A Helical Minibinder for YxjI

The starting design is a 67-residue minibinder that rests its first two helices against YxjI from Loigolactobacillus.

Target sequence: MLRLYIKEQLMATKGVPLIVRDEKNNPVYLITGRWGLRQDAFTLYTIGGRYVAEIKQTTLGLFPRFDLYLGKEKVGAVKKMYGVWHQFQFVSELNWIIMGDLTNHHYKIYHRTETLLVLDKVILADGDYYELAITHPEDAPICLLLSLVLDHWSIRRDKSPLKRGVTNPIYDV

Starting binder sequence: SNISVRETGERFFAAIEENKDKEDIILLIKMLILYSEIVVKKSESEDDKEYSKEVIEKAEKLLKELQ

Structure prediction before any mutation:
């Protein structure tokens, strides 16, 4: 089990690199990117600057597709789908399902029936954070990049005050 | 405001029926199967588990017919 943290206010600040920290507040990863433009992309590096992974927007419009890369190899994709409500997402090729309250940062990622990620908002001494509890440390780069795309989609759409305090039976299965 | 496992299944099948893009239909079926497998493994409700087993069987048939 690996726990990683991203400060909530930094996720909202465009143009600033995101620092991913561990439980001891040590920086572990650096995420850079462009967003708010066409063809958004996020790139993940080790804190020492070695390229690890990237997620890149490949289609435009209301239903964008993002491709996931580990190094130079495409390993999966997510497509924004408004089929059944904003509680499910699918990662193609990896066959991961994301379920819960995606817009309020309260969700899980599964492969088959194994929980790979639990994402929650937590309150720490110096502010609010998103906590990523990652079952297998090797999944951290992809989990981090997915969480950023989902957060990016929420910011662009989430103007509704109705999303707080709702118990979600999908999340609590 | 909460929806049940059965209502979730009904919403997936409605979305599958209404969708016109074969690739998107396949993704919805795969998501429904994966969700239902999680219910079967993790739910404390035997009624929900039984329903989800039936959903998996039905959804796998649909997927096979489309592929």
């Amino acid at each position: 089990m690996l726990r990683l943290y991203i400060k909530e206010q930094l996720m909202a600040t465009k143009g600033v690199p995101l620092i991913v920290r561990d439980e001891k507040n040590n920086p572990v990863y650096l995420i850079t990117g462009r967003w708010g433009l066409r063809q958004d992309a996020f790139t993940l590096y080790t804190i020492g600057g070695r390229y690890v992974a990237e997620i890149k927007q490949t289609t435009l419009g209301l239903f964008p597709r993002f491709d996931l890369y580990l190094g130079k190899e495409k390993v999966g994709a997510v497509k924004k789908m408004y089929g059944v409500w904003h509680q499910f997402q699918f990662v193609s090729e990896l066959n991961w399902i994301i379920m819960g309250d995606l817009t309020n940062h309260h969700y899980k990622i599964y492969h088959r029936t194994e929980t790979l990620l639990v994402l929650d908002k937590v309150i720490l001494a110096d502010g609010d954070y998103y906590e990523l509890a990652i079952t297998h440390p090797e999944d951290a780069p992809i989990c981090l990049l997915l969480s950023l795309v989902l957060d990016h989609w929420s910011i662009r759409r989430d103007k509704s005050p109705l999303k707080r305090g709702v118990t979600n039976p999908i999340y609590d299965v | 405001s909460n929806i049940s496992v059965r209502e979730t299944g009904e919403r997936f099948f409605a979305a599958i029926e209404e969708n016109k893009d074969k690739e998107d239909i396949i993704l919805l079926i795969k998501m429904l199967i994966l969700y239902s497998e999680i219910v079967v493994k993790k739910s404390e409700s035997e009624d929900d588990k039984e329903y989800s087993k039936e959903v998996i069987e039905k959804a796998e048939k649909l997927l096979k017919e489309l592929q």

Helix 2 makes most of the contact. Its Asp24 forms a salt bridge with the target's Lys79, its Met31 lies against the target's Phe88, Gln89 and Phe90, and its Ile38 and Lys42 reach the target's Tyr110. From helix 1, Thr8 and Phe12 also meet the target's Phe88.

All structures here are modeled, and every verdict on binding is a prediction drawn from those models, with nothing measured. Replacements are always in the binder, and each design is compared with its parent, the best design up to that point.

What does A15L/K30E do to the starting design? It is computed to be favorable and becomes the parent. In helix 1, Ala15 only grazed the target's Gly83 and Val84, while the longer leucine settles against Tyr82 and Gly83 in that loop. Position 30 contacts the target's Phe90 with either charge. Better coverage of the loop may explain the gain, though neither replacement is tested alone.

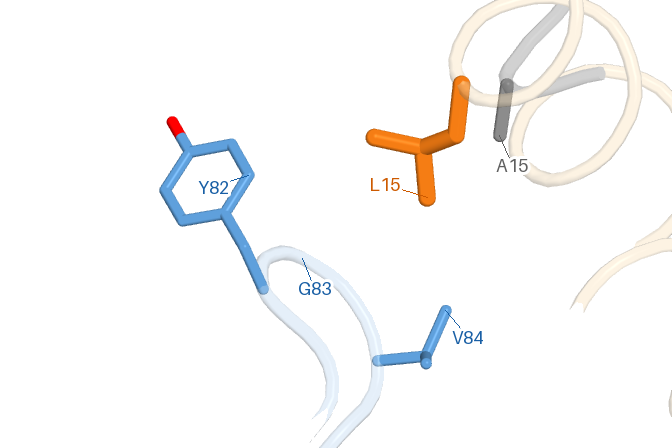
A15L beside the target's Tyr82, Gly83 and Val84, with the old side chain gray, the new one orange and target residues blue. Only one of the repeated predictions is pictured each time, with dashes for its possible hydrogen bonds; some don't hold up in repeat predictions, and the text doesn't count them.

How does E30R/M31L fare? It scores far below the parent. Arg30 still meets the target's Phe90, but Leu31 trades the target's Gln89 for Ile97, and the binder's Asp24 leaves the target's Met81. A branched leucine may fit these strands less well than flexible methionine, although the charge reversal could also matter.

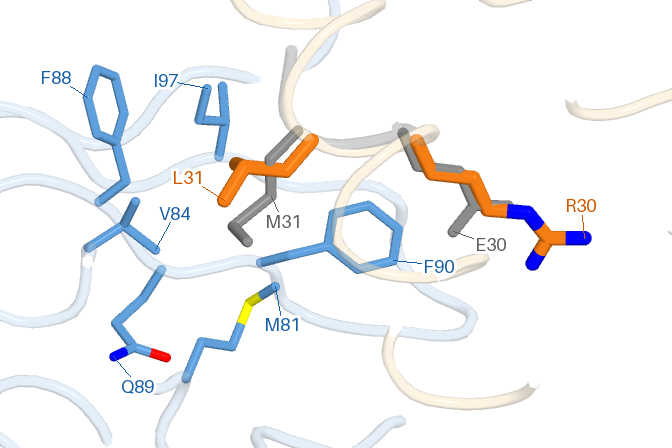
M31L and E30R near the target's Phe88, Gln89, Phe90 and Ile97.

And R11K/E18G/K42E? This design is inferior by the score. Lys42 lay against the target's Tyr110 and hydrogen-bonded to the Thr113 backbone, whereas the shorter, acidic glutamate hardly reaches either. Position 11 moves its hydrogen bond from the target's Gln87 to the Gly83 backbone. Position 18 has no stable contact in either form, but glycine could weaken helix 1.

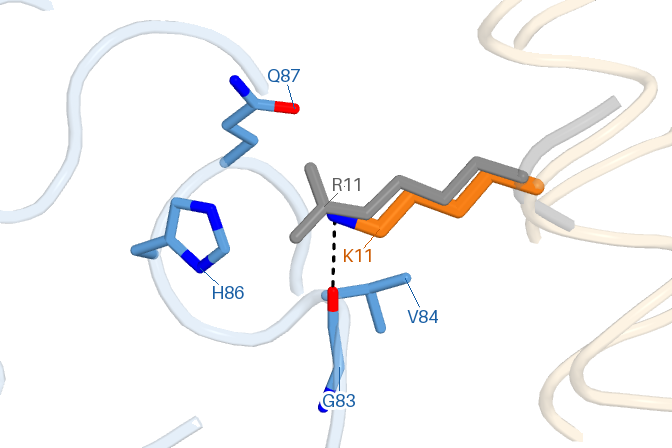
R11K with the target's Gly83, Val84, His86 and Gln87.

What comes of L15I/L28K/E30I? It is predicted to destabilize the complex greatly. The binder shifts, with Ile15 moving from the target's Tyr82 and Gly83 to Trp85, and Ile30 only brushing Phe90. Leu28 covered the target's Met81, but lysine finds no lasting partner, and the binder's Asp24 loses its salt bridge. Putting a charge beside that nonpolar methionine is one plausible cause.

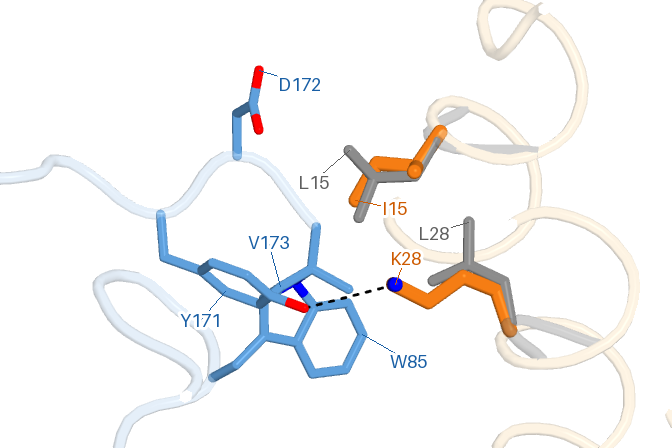
L15I and L28K, with the old binder laid onto the new pose, near the target's Trp85, Tyr171, Asp172 and Val173.

Where does D24Q/M31Y land? It scores far below the parent, and the model cannot place it reliably. Glutamine lacks the charge that paired Asp24 with the target's Lys79, while tyrosine brings a rigid ring and a hydroxyl to the largely nonpolar site of Met31. Either could be responsible.

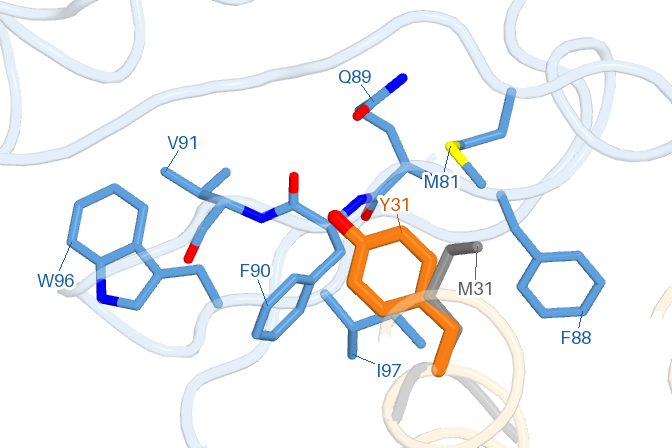
M31Y laid onto the earlier design's pose, near the target's Met81, Phe88, Gln89 and Phe90.

What about L27I/E30I? The pair is superior by the score and becomes the parent. Like the leucine before it, Ile27 touches the target's Met81 and Phe90, and Ile30 stays on Phe90. Nonpolar side chains suit that ring, but the contacts do not explain the gain: the binder's Leu15 and Met31 actually lose the target's Tyr82 and Met81, respectively.

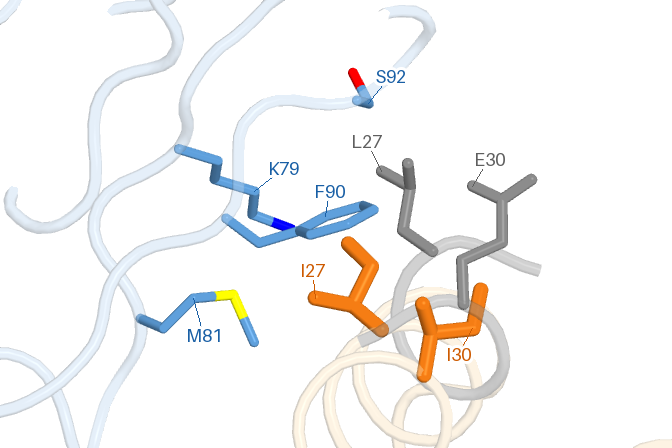
L27I and E30I beside the target's Lys79, Met81, Phe90 and Ser92.

How does the new parent respond to R11V/I27R? The change is computed to be highly unfavorable, leaving no dependable binding arrangement. Arg11 made only glancing contact with the target in this parent, so suspicion falls more on position 27. Arginine there would put a positive charge against the target's Met81 and Phe90, close to its positive Lys79.

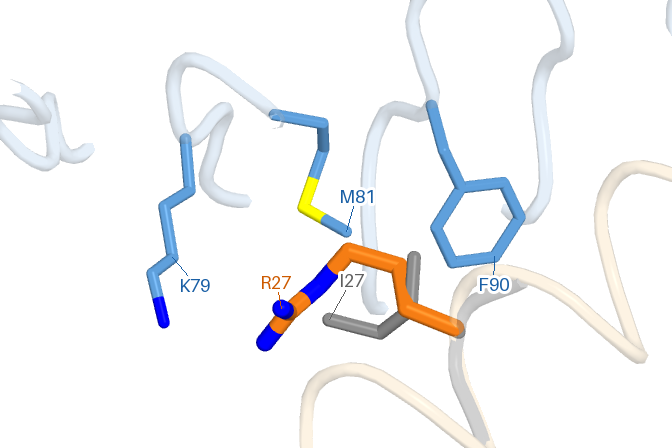
I27R laid onto the earlier design's pose, with the target's Lys79, Met81 and Phe90.

What happens with I30N/M31G/K42N? The design is far inferior by the score, and its placement is uncertain. Glycine removes the side chain that covered the target's Phe88, Gln89 and Phe90, and it favors helices poorly. The short, polar asparagines probably also offer less surface to the target's Phe90 and Tyr110.

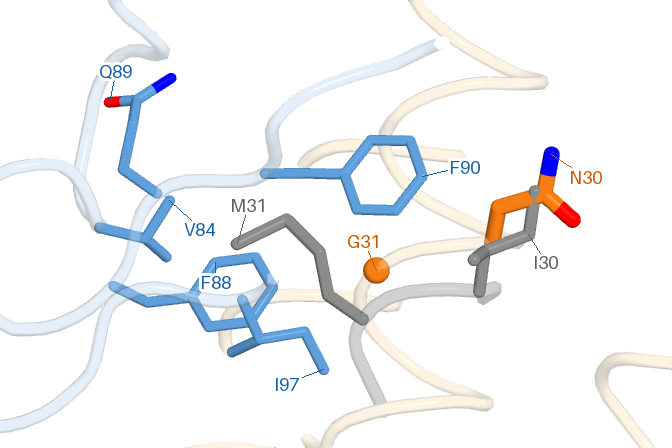
M31G and I30N near the target's Phe88, Gln89 and Phe90.

Does N2Y/R11K/M31G behave differently? It too scores far below the parent, though it does settle into a shifted position. Gly31 scarcely touches the target's Phe88, and the binder's Thr8 and Ile38 lose the target's Phe88 and Met99, respectively. Lys11 hydrogen-bonds to the target's Gly83 backbone and Gln87, while position 2 remains a marginal loop contact. The missing methionine is the likeliest cause.

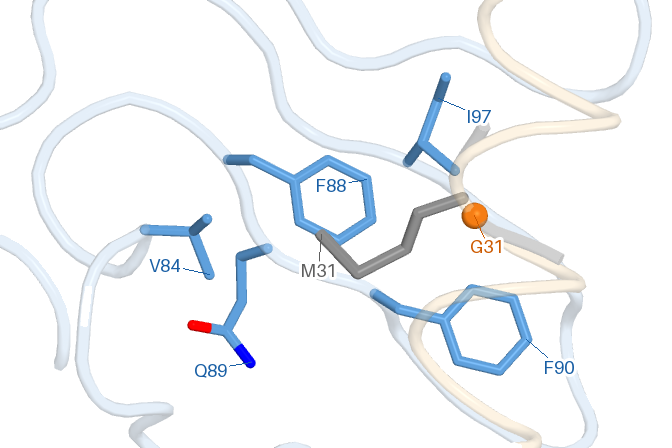
M31G with the target's Val84, Phe88, Gln89, Phe90 and Ile97.

What is the effect of M31F/L34S? It is predicted to destabilize the complex. Phe31 keeps methionine's partners and adds the target's Val84 and Ile97, but small, polar Ser34 gives up leucine's packing against the target's Phe90 and Ile97. The ring may fit awkwardly despite its reach, or serine may suit this greasy patch poorly.

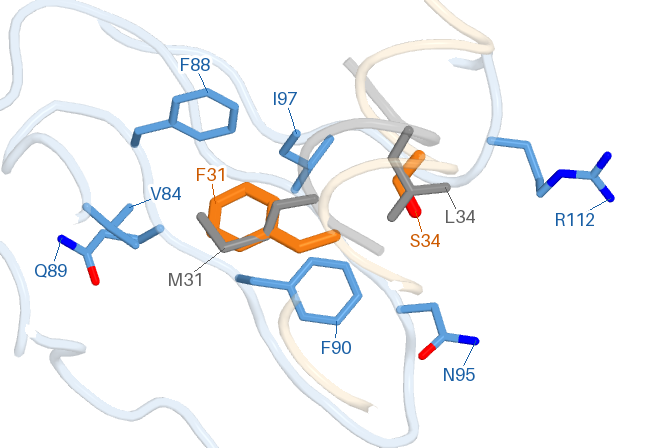
M31F and L34S near the target's Val84, Phe88, Phe90, Asn95 and Ile97.

And if the pair is M31F/I38E? That is computed to be strongly unfavorable, with no trustworthy placement. Ile38 sat against the target's Met99, Tyr110 and Thr113, where a charged glutamate would be costly to bury. Since Phe31 still allowed a defined complex alongside Ser34, Glu38 probably adds to the damage.

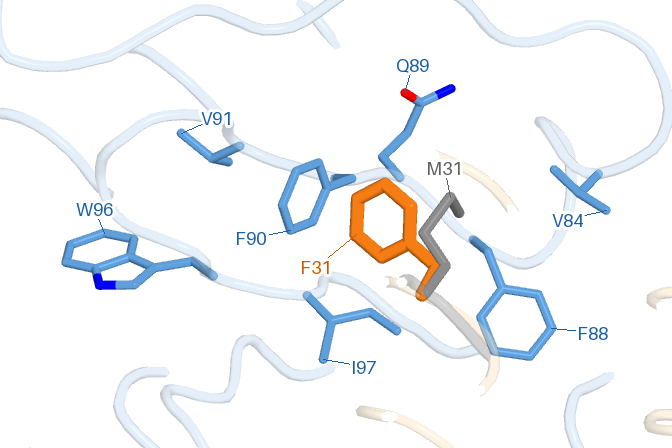
M31F laid onto the earlier design's pose, near the target's Phe88, Gln89, Phe90 and Ile97.

How does F12W/I27M compare? It falls far below the parent by the score. Met27 retains the target's Met81 and Phe90, while Trp12 keeps Phe88 but exchanges Val84 for Trp85. The binder shifts, and its Leu34 comes off the target's Phe90. The larger ring may be pushing the helices out of register.

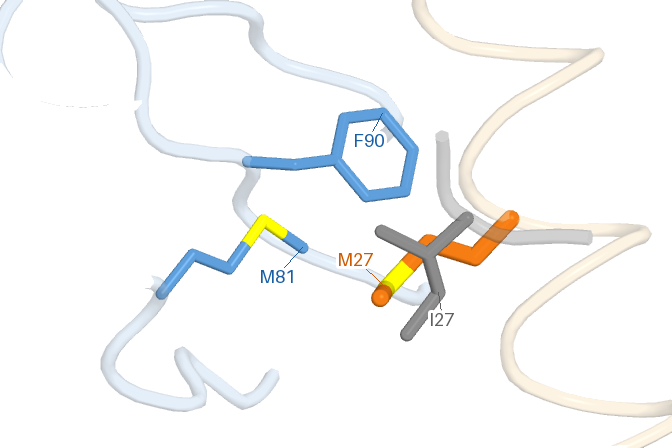
I27M beside the target's Met81 and Phe90.

What does I3E/I30E/L34A bring? It is predicted to stabilize the complex and is carried forward as the parent. Glu3, in a loop, gives up contact with the target's Val166, Glu30 stays on Phe90, and Ala34 keeps Ile97 while releasing Phe90. Elsewhere, the binder's Arg11 hydrogen-bonds to the target's Gly83 backbone, its Leu15 regains the target's Tyr82, and its Met31 reaches the target's Val84. Small, helix-friendly alanine may let the binder seat better against that loop, but the credit cannot be assigned to one replacement.

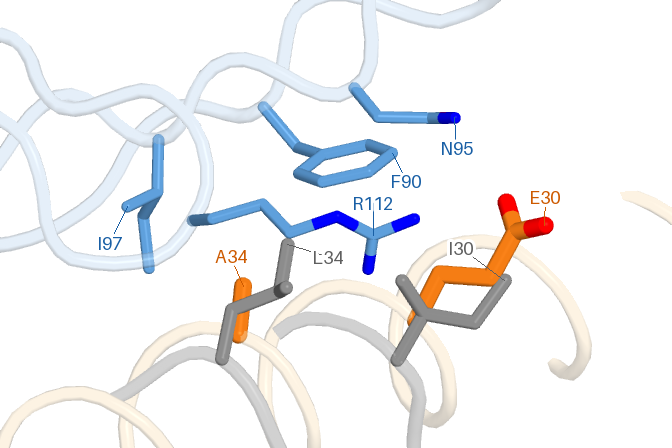
L34A and I30E near the target's Phe90, Asn95, Ile97 and Arg112.

What follows from D24A/E37Y? The design scores far below its parent and has no reliable position on the target. Alanine cannot form the salt bridge to the target's Lys79, and tyrosine adds bulk where Glu37 only skimmed the target's Arg112 and Thr113. Together with the design containing D24Q, this suggests that the charge at position 24 matters.

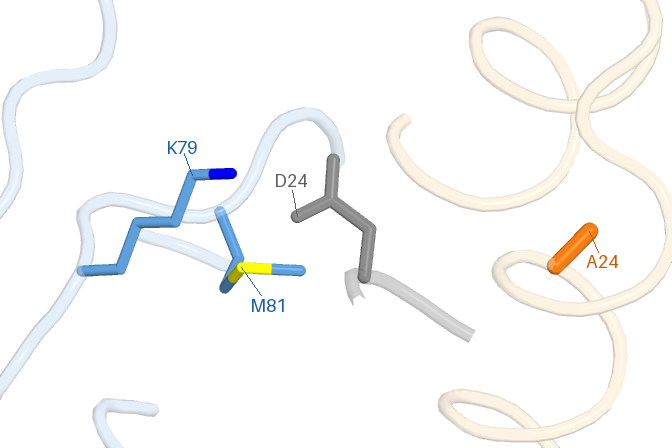
D24A laid onto the earlier design's pose, with the target's Lys79 and Met81.

How does R11I/M31F turn out? It is markedly inferior by the score. Isoleucine cannot donate arginine's hydrogen bond to the target's Gly83 backbone. Phe31 gains the target's Met81 and Met99 but loses Val84, while the binder's Ala34 and Tyr35 lose the target's Ile97 and Phe88, respectively. The ring may spread its own contacts at its neighbors' expense.

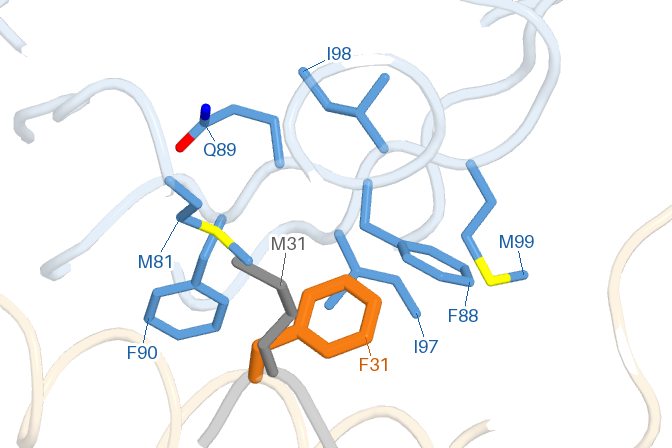
M31F among the target's Met81, Phe88, Phe90, Ile97 and Met99.

What does R11K/L28F do? It scores about level with the parent, which is retained. Lysine preserves the hydrogen bond to the target's Gly83 backbone, and Phe28 keeps the target's Met81 while adding Val84. The binder's Leu15 and Met31 lose the target's Gly83 and Ile97, respectively, so gains and losses may cancel.

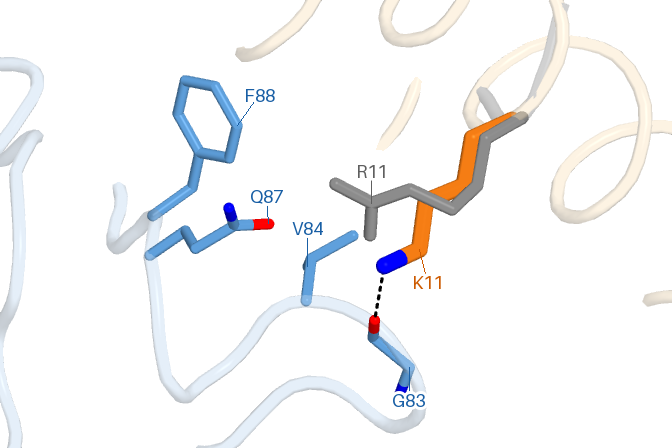
R11K with the target's Gly83, Val84, Gln87 and Phe88.

The best design overall carries I3E/A15L/L27I/K30E/L34A. It scores far above the starting design, and its interface is modeled with confidence.

Final binder sequence: SNESVRETGERFFALIEENKDKEDIIILIEMLIAYSEIVVKKSESEDDKEYSKEVIEKAEKLLKELQ

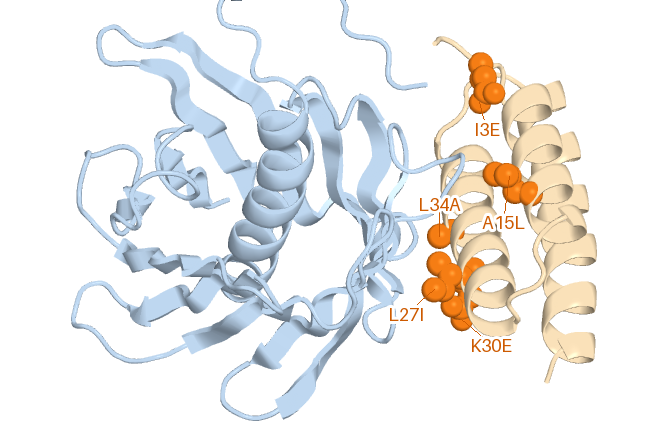
The final complex, with the target pale blue, the binder pale orange and side chains that differ from the start as orange spheres.

The predictions favor a nonpolar face on helix 2, centered on a flexible Met31 over the target's Phe88, Gln89, Phe90 and Ile97. Around it, they favor Ile27 and leucine or phenylalanine at 28 on the target's Met81, with Tyr35 and Ile38 on its Met99. Position 34 can be as small as alanine, and position 30 accepts glutamate or isoleucine, depending on its neighbors. Charged residues flank this face, with acidic Asp24 at the target's Lys79 and long, basic Lys42 at its Tyr110 and Thr113.

On helix 1, the models prefer Phe12 and Leu15 against the target's loop from Tyr82 to Val84, with arginine or lysine at 11 to hydrogen-bond to its backbone. They disfavor designs that replace Met31, neutralize Asp24, shorten Lys42, enlarge Phe12 or put charge at 27, 28 or 38, though each of these changes was seen only in combination with others.